Review of an antibody Fv designed against a STAS/SEC14 domain protein

The starting design was an antibody Fv set against a STAS/SEC14 domain-containing protein from a PVC group bacterium, possibly a single domain of that protein. All structures and all gains or losses in binding described here were computed, and none was checked by measurement.

Target: MPFNIEYDTDEDIIVSTFIGEITMTVVKEYLAALLPVLEETRCRKLLSDSRNGELKLSSIDILNFPKIAKASPLTENLKRAVLTKPGMSGYELYESISMTHGQNVKLFKTRAEAIAWLQADH

Starting design: VH: EVQLVESGGGLVQPGGSLRLSCAASGYTYDGLNIHWVRQAPGKGLEWIGGIYTFVDQTIFSPKFKGRFTISADTSKNTAYLQMNSLRAEDTAVYYCARFDIGSPEDYWGQGTLVTVSS VL: DIQMTQSPSSLSASVGDRVTITCRASSSSSTGPVHWYQQKPGKAPKLLIYSTSKLGSGVPSRFSGSRSGTDFTLTISSLQPEDFATYYCQQNNLKTGPITFGQGTKVEIK

The predicted pose of the binder on its target:
Amino acid sequence: MPFNIEYDTDEDIIVSTFIGEITMTVVKEYLAALLPVLEETRCRKLLSDSRNGELKLSSIDILNFPKIAKASPLTENLKRAVLTKPGMSGYELYESISMTHGQNVKLFKTRAEAIAWLQADH
Amino acid sequence: EVQLVESGGGLVQPGGSLRLSCAASGYTYDGLNIHWVRQAPGKGLEWIGGIYTFVDQTIFSPKFKGRFTISADTSKNTAYLQMNSLRAEDTAVYYCARFDIGSPEDYWGQGTLVTVSS
Amino acid sequence: DIQMTQSPSSLSASVGDRVTITCRASSSSSTGPVHWYQQKPGKAPKLLIYSTSKLGSGVPSRFSGSRSGTDFTLTISSLQPEDFATYYCQQNNLKTGPITFGQGTKVEIK
Repeated sequence: MPFNIEYDTDEDIIVSTFIGEITMTVVKEYLAALLPVLEETRCRKLLSDSRNGELKLSSIDILNFPKIAKASPLTENLKRAVLTKPGMSGYELYESISMTHGQNVKLFKTRAEAIAWLQADH
Repeated sequence: EVQLVESGGGLVQPGGSLRLSCAASGYTYDGLNIHWVRQAPGKGLEWIGGIYTFVDQTIFSPKFKGRFTISADTSKNTAYLQMNSLRAEDTAVYYCARFDIGSPEDYWGQGTLVTVSS
Repeated sequence: DIQMTQSPSSLSASVGDRVTITCRASSSSSTGPVHWYQQKPGKAPKLLIYSTSKLGSGVPSRFSGSRSGTDFTLTISSLQPEDFATYYCQQNNLKTGPITFGQGTKVEIK
């Protein structure tokens, strides 16, 4: 599978790791797999490690993501850190559009910064 | 607030069929995610299965696969448990439940009694 | 069958006693968090502890949860008369999605 989902019991964080191309099909499959993990853990903190993934989403796909998110288990109560590499395209638009629609999403370059932000109150 | 109300319980003969309903209200997104749990008199909780309408999937405890089916009508915010080939050991209170996502709350109905007796 | 083995199956205790209930998961490789439910006669279960150690909404601080390996523990630090109930642990396997309840622990007040 182009993604793996784990729950880190020590940090109380769901860690999603993406490898390879991240298409709209992959996004939909990921959301389907995430739902039972969210129900099982009741965790509100999600780390998406996309450093080995490549967004293959058009700008139109990214602009439509908030509609897809509203139809999915991605609620406004989830705090989502996205871990990227320098130069990866599309993530800044993703962050901006998600925040405009009330989603609590932020980009990070290091795991340590992402976890610190996820563990912060607010 | 999310509220769940079960209905459709009653007395049925062995070998018979019964459909239970779980009417839901107060959802915050378009999906209906309902689990069915039963409890025989004086016994513990037993998960039957669940439905995730966002992805059109059902999951079942291996024990109930084949005799029970779960469906939903999202236009009515209602999940269904279809029970076939009922046996005396299926006598129980049947609950529907929603395990909330990212929140310290779960929602349970008050249960509906199914009695399978000759 | 993957099981949550809950012990004891019943206990009697006096008001003010410390009560401990244990669930053991059958495998450490399937150790998602454990949730604890309280059920009073004639009522639906109520979420008491979620994610192993976090208090549910409105739950008094005398309740706590912890984990050691595959052993999960619910503790009532000072038993109260309203704590007469049956307690269930619940876990699902993150890989397969089945939900499993322990068989229950009935707590009776002397």

HC and LC mark heavy and light chain residues, numbered sequentially along each chain; residues without a prefix belong to the target. The Fv sat across the helix that carries L31 through T41 and the loop that follows it. CDR-H2 covered the helix's hydrophobic face, with HC F54 reaching over to A71, S72 and P73. HC H35 and HC Y52 hydrogen-bonded to E39, HC D106 formed a salt bridge with R42, and the light chain lay against Y7, D12 and E40 through R42. Each trial modified the working design, the best found up to that point, and was compared with it.

Trial 1. HC F54L shrank the CDR-H2 aromatic residue that rested against L31, A71, S72 and P73. The calculation disfavored the mutation, and the starting design was kept. The variant could not be placed reliably on the target, so its contacts were unknown. Leucine may have been too small to span this patch.

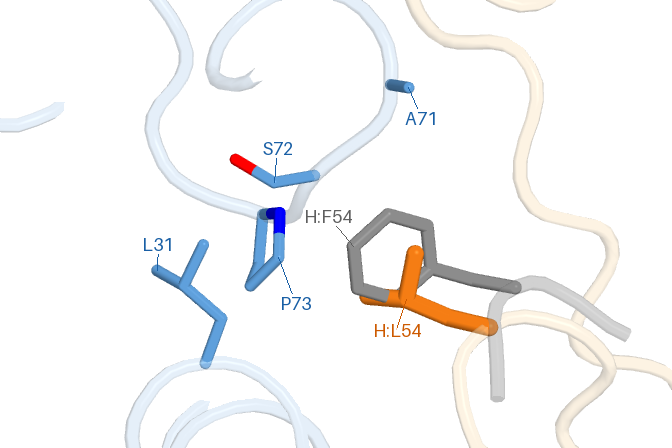
HC F54L beside target L31, A71, S72 and P73, with the old side chain in gray, the new one in orange and target residues in blue. Each close-up shows one of several predicted models, with close polar atoms joined by dashes; some don't hold up in repeat predictions, and the text doesn't count them.

Trial 2. HC V55P put proline in place of a CDR-H2 valine that lay against A32. This was favored by the calculation and entered the working design. Proline kept the A32 contact, while LC K54 drew closer to D12, HC I101 left E39 and LC L94 left E40. These shifts did not explain the gain. Proline restricts the backbone and might have steadied the loop in this design.

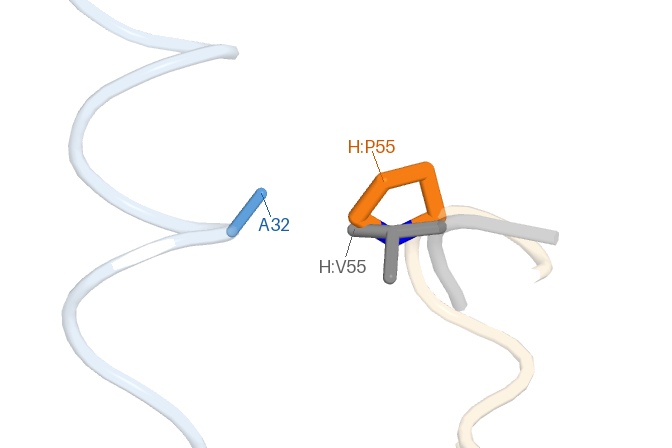
HC V55P next to target A32.

Trial 3. HC G31D added an acidic side chain in CDR-H1, where the glycine had no lasting contact with the target. The calculation strongly disfavored it, and it was not carried forward. No dependable binding arrangement emerged, which left the cause open.

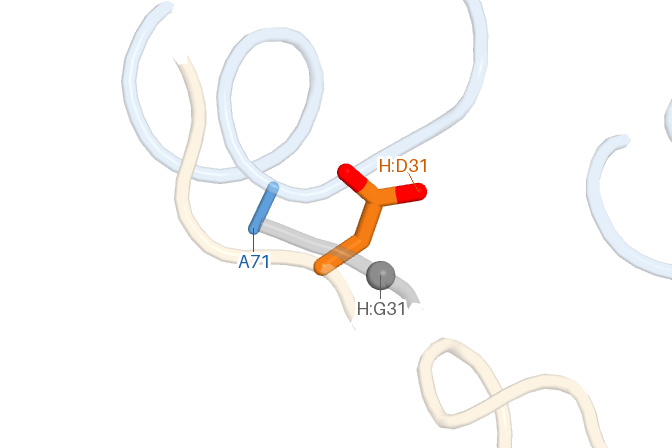
HC G31D near target A71.

Trial 4. HC Y29M replaced a CDR-H1 tyrosine that leaned on S72 and P73. The variant was disfavored by the calculation and dropped. Methionine did not stay in touch with the target, and LC H35 lost its hold on R42, although HC Q57 gained a hydrogen bond to the A32 backbone. A flexible chain was probably a poor substitute for a flat ring against this loop.

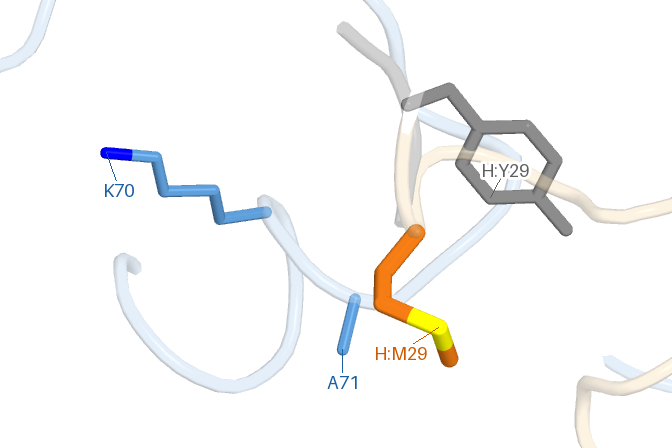
HC Y29M with target K70 and A71, the old binder overlaid on the new pose.

Trial 5. HC F54L was tried again, now beside HC P55, with the phenylalanine still contacting L31, A71, S72 and P73. Once more the calculation disfavored it, and phenylalanine stayed. This time the variant could be placed, and leucine reached only A71. New hydrogen bonds from HC Q57 to A32 and from HC G102 to R44 came with the loss of the bond between LC H35 and R42. The smaller footprint suggested that the ring was needed to bridge the helix and the neighboring loop.

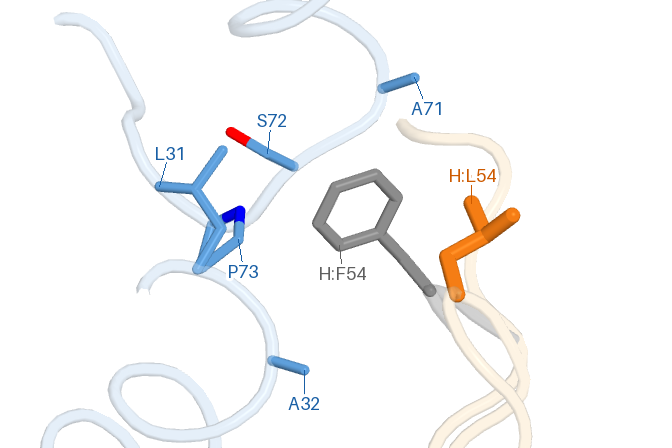
HC F54L among target L31, A32, A71, S72 and P73.

Trial 6. HC G31D and HC F54G were made together, adding a side chain where glycine had no regular contact and removing the ring that covered L31 and A71 through P73. The pair was heavily disfavored by the calculation and discarded. The complex was too uncertain to interpret. HC G31D alone had already fared about as badly in this background, so the cost of losing the ring could not be separated out.

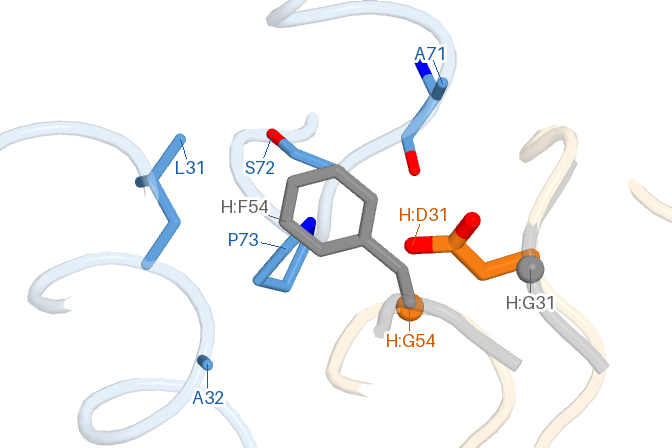
HC F54G and HC G31D with target L31, A32, A71, S72 and P73, the variant overlaid on the earlier design's pose.

Trial 7. HC G102L introduced a bulky side chain in CDR-H3, where glycine only grazed R44, N77 and L78. The calculation disfavored the leucine, so glycine remained. Leucine did contact T75 and made a backbone hydrogen bond to N77, but HC Y29 came off P73 and LC H35 lost its bond to R42. Making room for it may have displaced the Fv from more useful contacts.

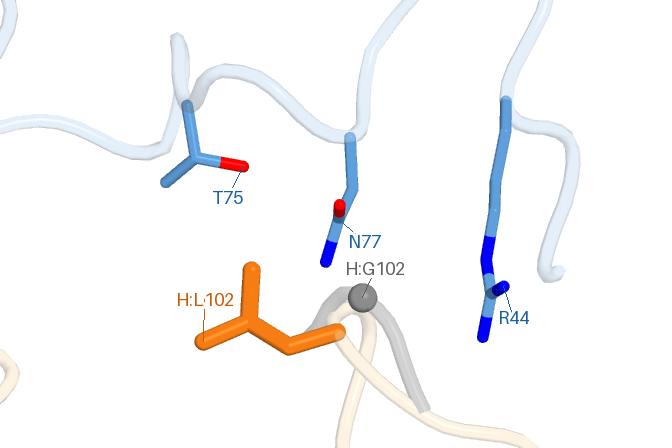
HC G102L near target R44, T75 and N77, the old binder overlaid on the new pose.

Trial 8. HC D106N neutralized the aspartate paired with R42, and LC N93I replaced a CDR-L3 asparagine that just brushed E40. Together they were disfavored by a wide margin in the calculation, and neither was kept. The model gave no trustworthy placement. Loss of the salt bridge was a plausible cause, but neither mutation was tested alone.

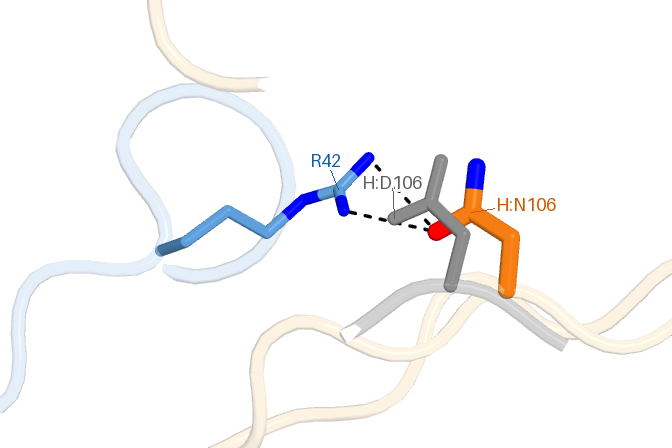
HC D106N beside target R42.

Trial 9. HC Y52N shortened the CDR-H2 tyrosine that lay over L35, P36 and E39 and hydrogen-bonded to E39. The calculation disfavored this sharply, leaving the working design unchanged. The variant's position on the target was unresolved. Asparagine can donate a hydrogen bond, but it probably lacked both the reach and the nonpolar surface that tyrosine offered this helix.

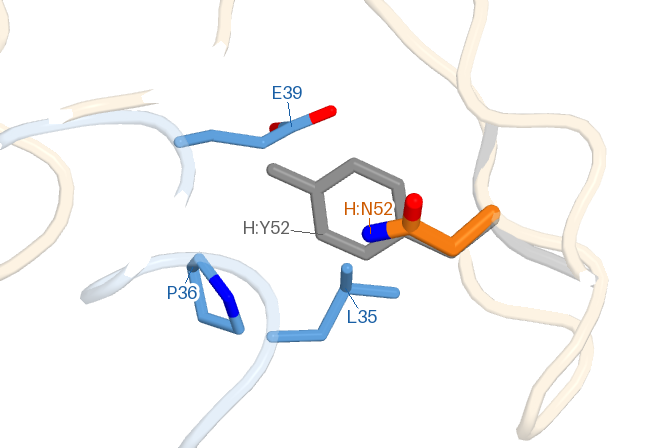
HC Y52N with target L35, P36 and E39, the variant overlaid on the earlier design's pose.

Trial 10. HC D100E lengthened a CDR-H3 aspartate at the fringe of R42, and LC N92R replaced a CDR-L3 asparagine that rested against E40. The calculation favored the pair, and both joined the working design. HC E100 remained only marginally in contact with R42. LC R92 formed a salt bridge with E39, lay along P36 and E40, and made a backbone hydrogen bond to E40. CDR-H2 also shifted, with HC P55 taking over L31 from HC F54 and HC Q57 engaging A32. A long cationic side chain suited this acidic end of the helix chemically, though no variant separated its effect from that of HC D100E.

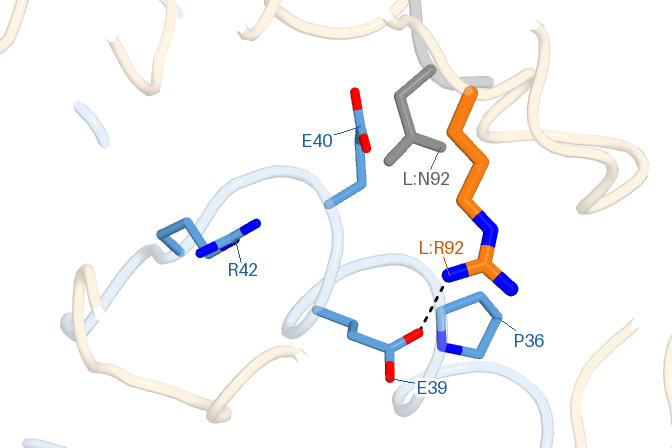
LC N92R with target P36, E39, E40 and R42.

Trial 11. HC G31D returned, now in a design carrying HC E100 and LC R92, where the glycine still had no persistent target contact. Here the mutation was favored by the calculation and was adopted. HC D31 lay against S72, and its backbone hydrogen-bonded to that of A71. HC I101 and HC E105 gained backbone hydrogen bonds to N77 and R42, respectively, while HC F54 left S72. The contrast with trial 3 suggested that the mutations of trial 10 had settled the Fv where it could accommodate the aspartate. No salt bridge appeared, so charge pairing was not an evident explanation.

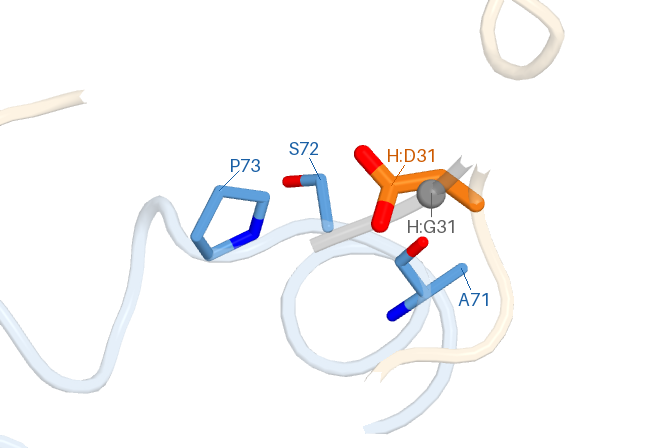
HC G31D beside target A71, S72 and P73.

Trial 12. HC Y29I replaced the tyrosine now resting on P73 and E76, and HC E105D shortened a CDR-H3 residue whose backbone bonded to R42. The calculation disfavored the combination, and both were set aside. HC D105 preserved the backbone bond, but isoleucine lost touch with the target and HC I101 lost its bond to N77. The resemblance to trial 4 pointed toward the missing ring, without ruling out a cost from HC E105D.

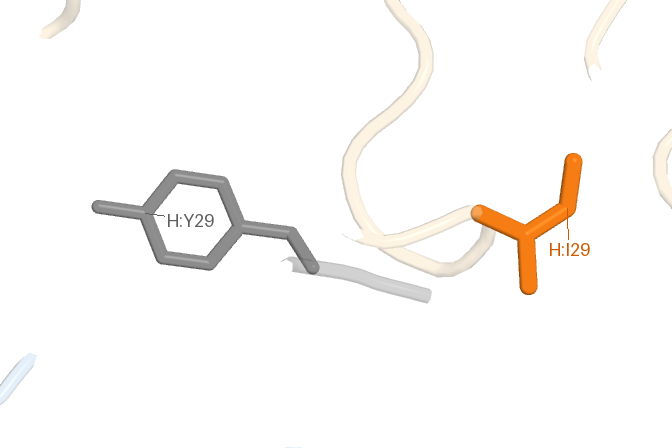
HC Y29I, with the old binder overlaid on the new pose and no target residue near enough to be drawn.

Trial 13. HC S103G removed the side chain of a CDR-H3 serine that hydrogen-bonded to R42 through its backbone. The calculation was essentially indifferent, and serine was retained. Glycine made the same bond, which suggested that the hydroxyl contributed little.

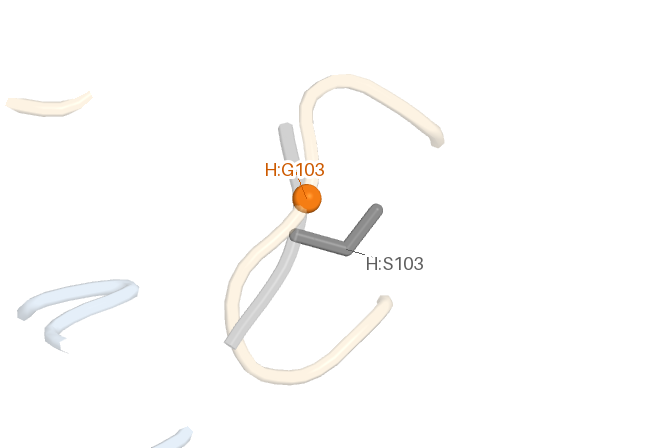
HC S103G, with no target residue near enough to be drawn.

Trial 14. HC Y52R put a positive charge in place of the tyrosine that covered L35 and E39 and hydrogen-bonded to E39. It was strongly disfavored by the calculation, and tyrosine stayed. Arginine kept contact with L35 and formed a salt bridge with E39, but the backbone bonds from HC I101 to N77 and HC E105 to R42 disappeared. Taken with trial 9, this implied that the rigid ring mattered beyond simply supplying a polar partner for E39. A second arginine near LC R92 may also have crowded the site with charge.

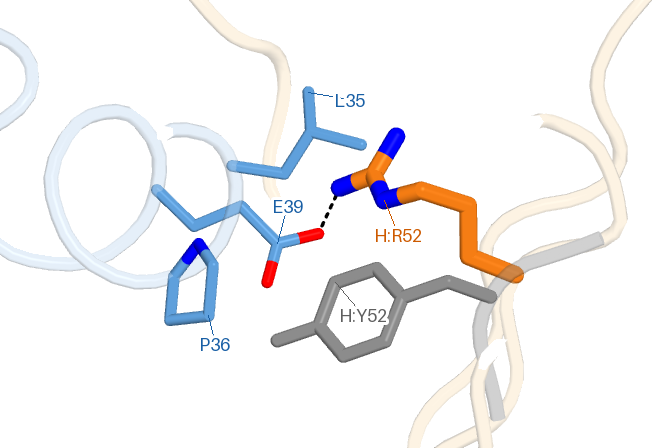
HC Y52R with target L35, P36 and E39.

Trial 15. HC P55V restored the original valine where proline contacted L31 and A32. The calculation neither favored nor disfavored it appreciably, so proline remained. Valine touched L31, A32 and also L35, while HC I101 lost its bond to N77. The advantage proline had shown in trial 2 apparently depended on the earlier background.

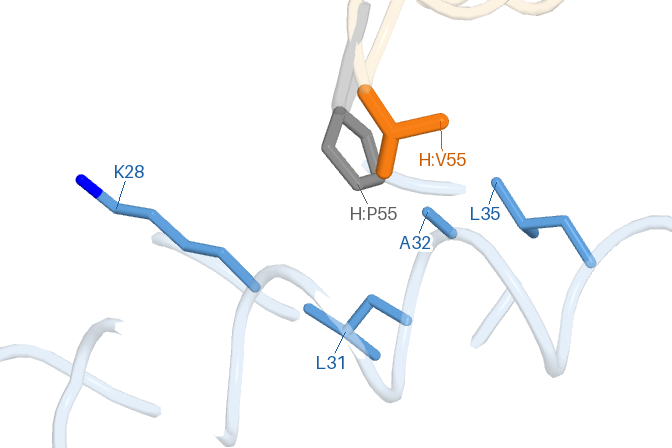
HC P55V against target K28, L31, A32 and L35.

The best design overall was the one from trial 11, carrying HC G31D, HC V55P, HC D100E and LC N92R. The calculation favored it strongly over the start, although confidence in its modeled interface was only moderate.

Final design: VH: EVQLVESGGGLVQPGGSLRLSCAASGYTYDDLNIHWVRQAPGKGLEWIGGIYTFPDQTIFSPKFKGRFTISADTSKNTAYLQMNSLRAEDTAVYYCARFEIGSPEDYWGQGTLVTVSS VL: DIQMTQSPSSLSASVGDRVTITCRASSSSSTGPVHWYQQKPGKAPKLLIYSTSKLGSGVPSRFSGSRSGTDFTLTISSLQPEDFATYYCQQRNLKTGPITFGQGTKVEIK

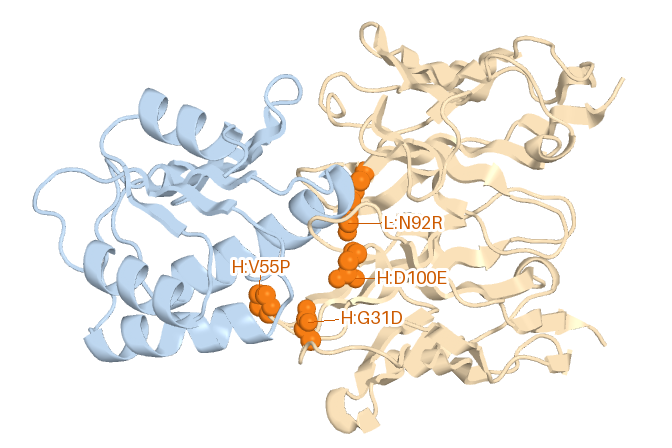
The final complex, with the target in pale blue, the binder in pale orange and the side chains that differ from the start as orange spheres.

Against this target, the predictions favored aromatic side chains on the L31 to E39 helix and the nearby surface from I68 to E76. That meant tyrosine at HC 52 to cover L35 and bond to E39, tyrosine at HC 29 against P73, and phenylalanine at HC 54, which ended up against I68 and was varied only in earlier designs. A compact nonpolar residue, proline or valine, suited HC 55 over L31 and A32. The favored design also met E39 and E40 with arginine at LC 92 and R42 with aspartate at HC 106, though both were tested only alongside another mutation. CDR-H3 held the R42 to R44 loop largely through its backbone, with glycine preferred to leucine at HC 102 and either serine or glycine accepted at HC 103. Aspartate at HC 31 was favored only once HC E100 and LC R92 were present. The predictions argued against giving up the aromatic rings, even for a new salt bridge, and against adding bulk at HC 102.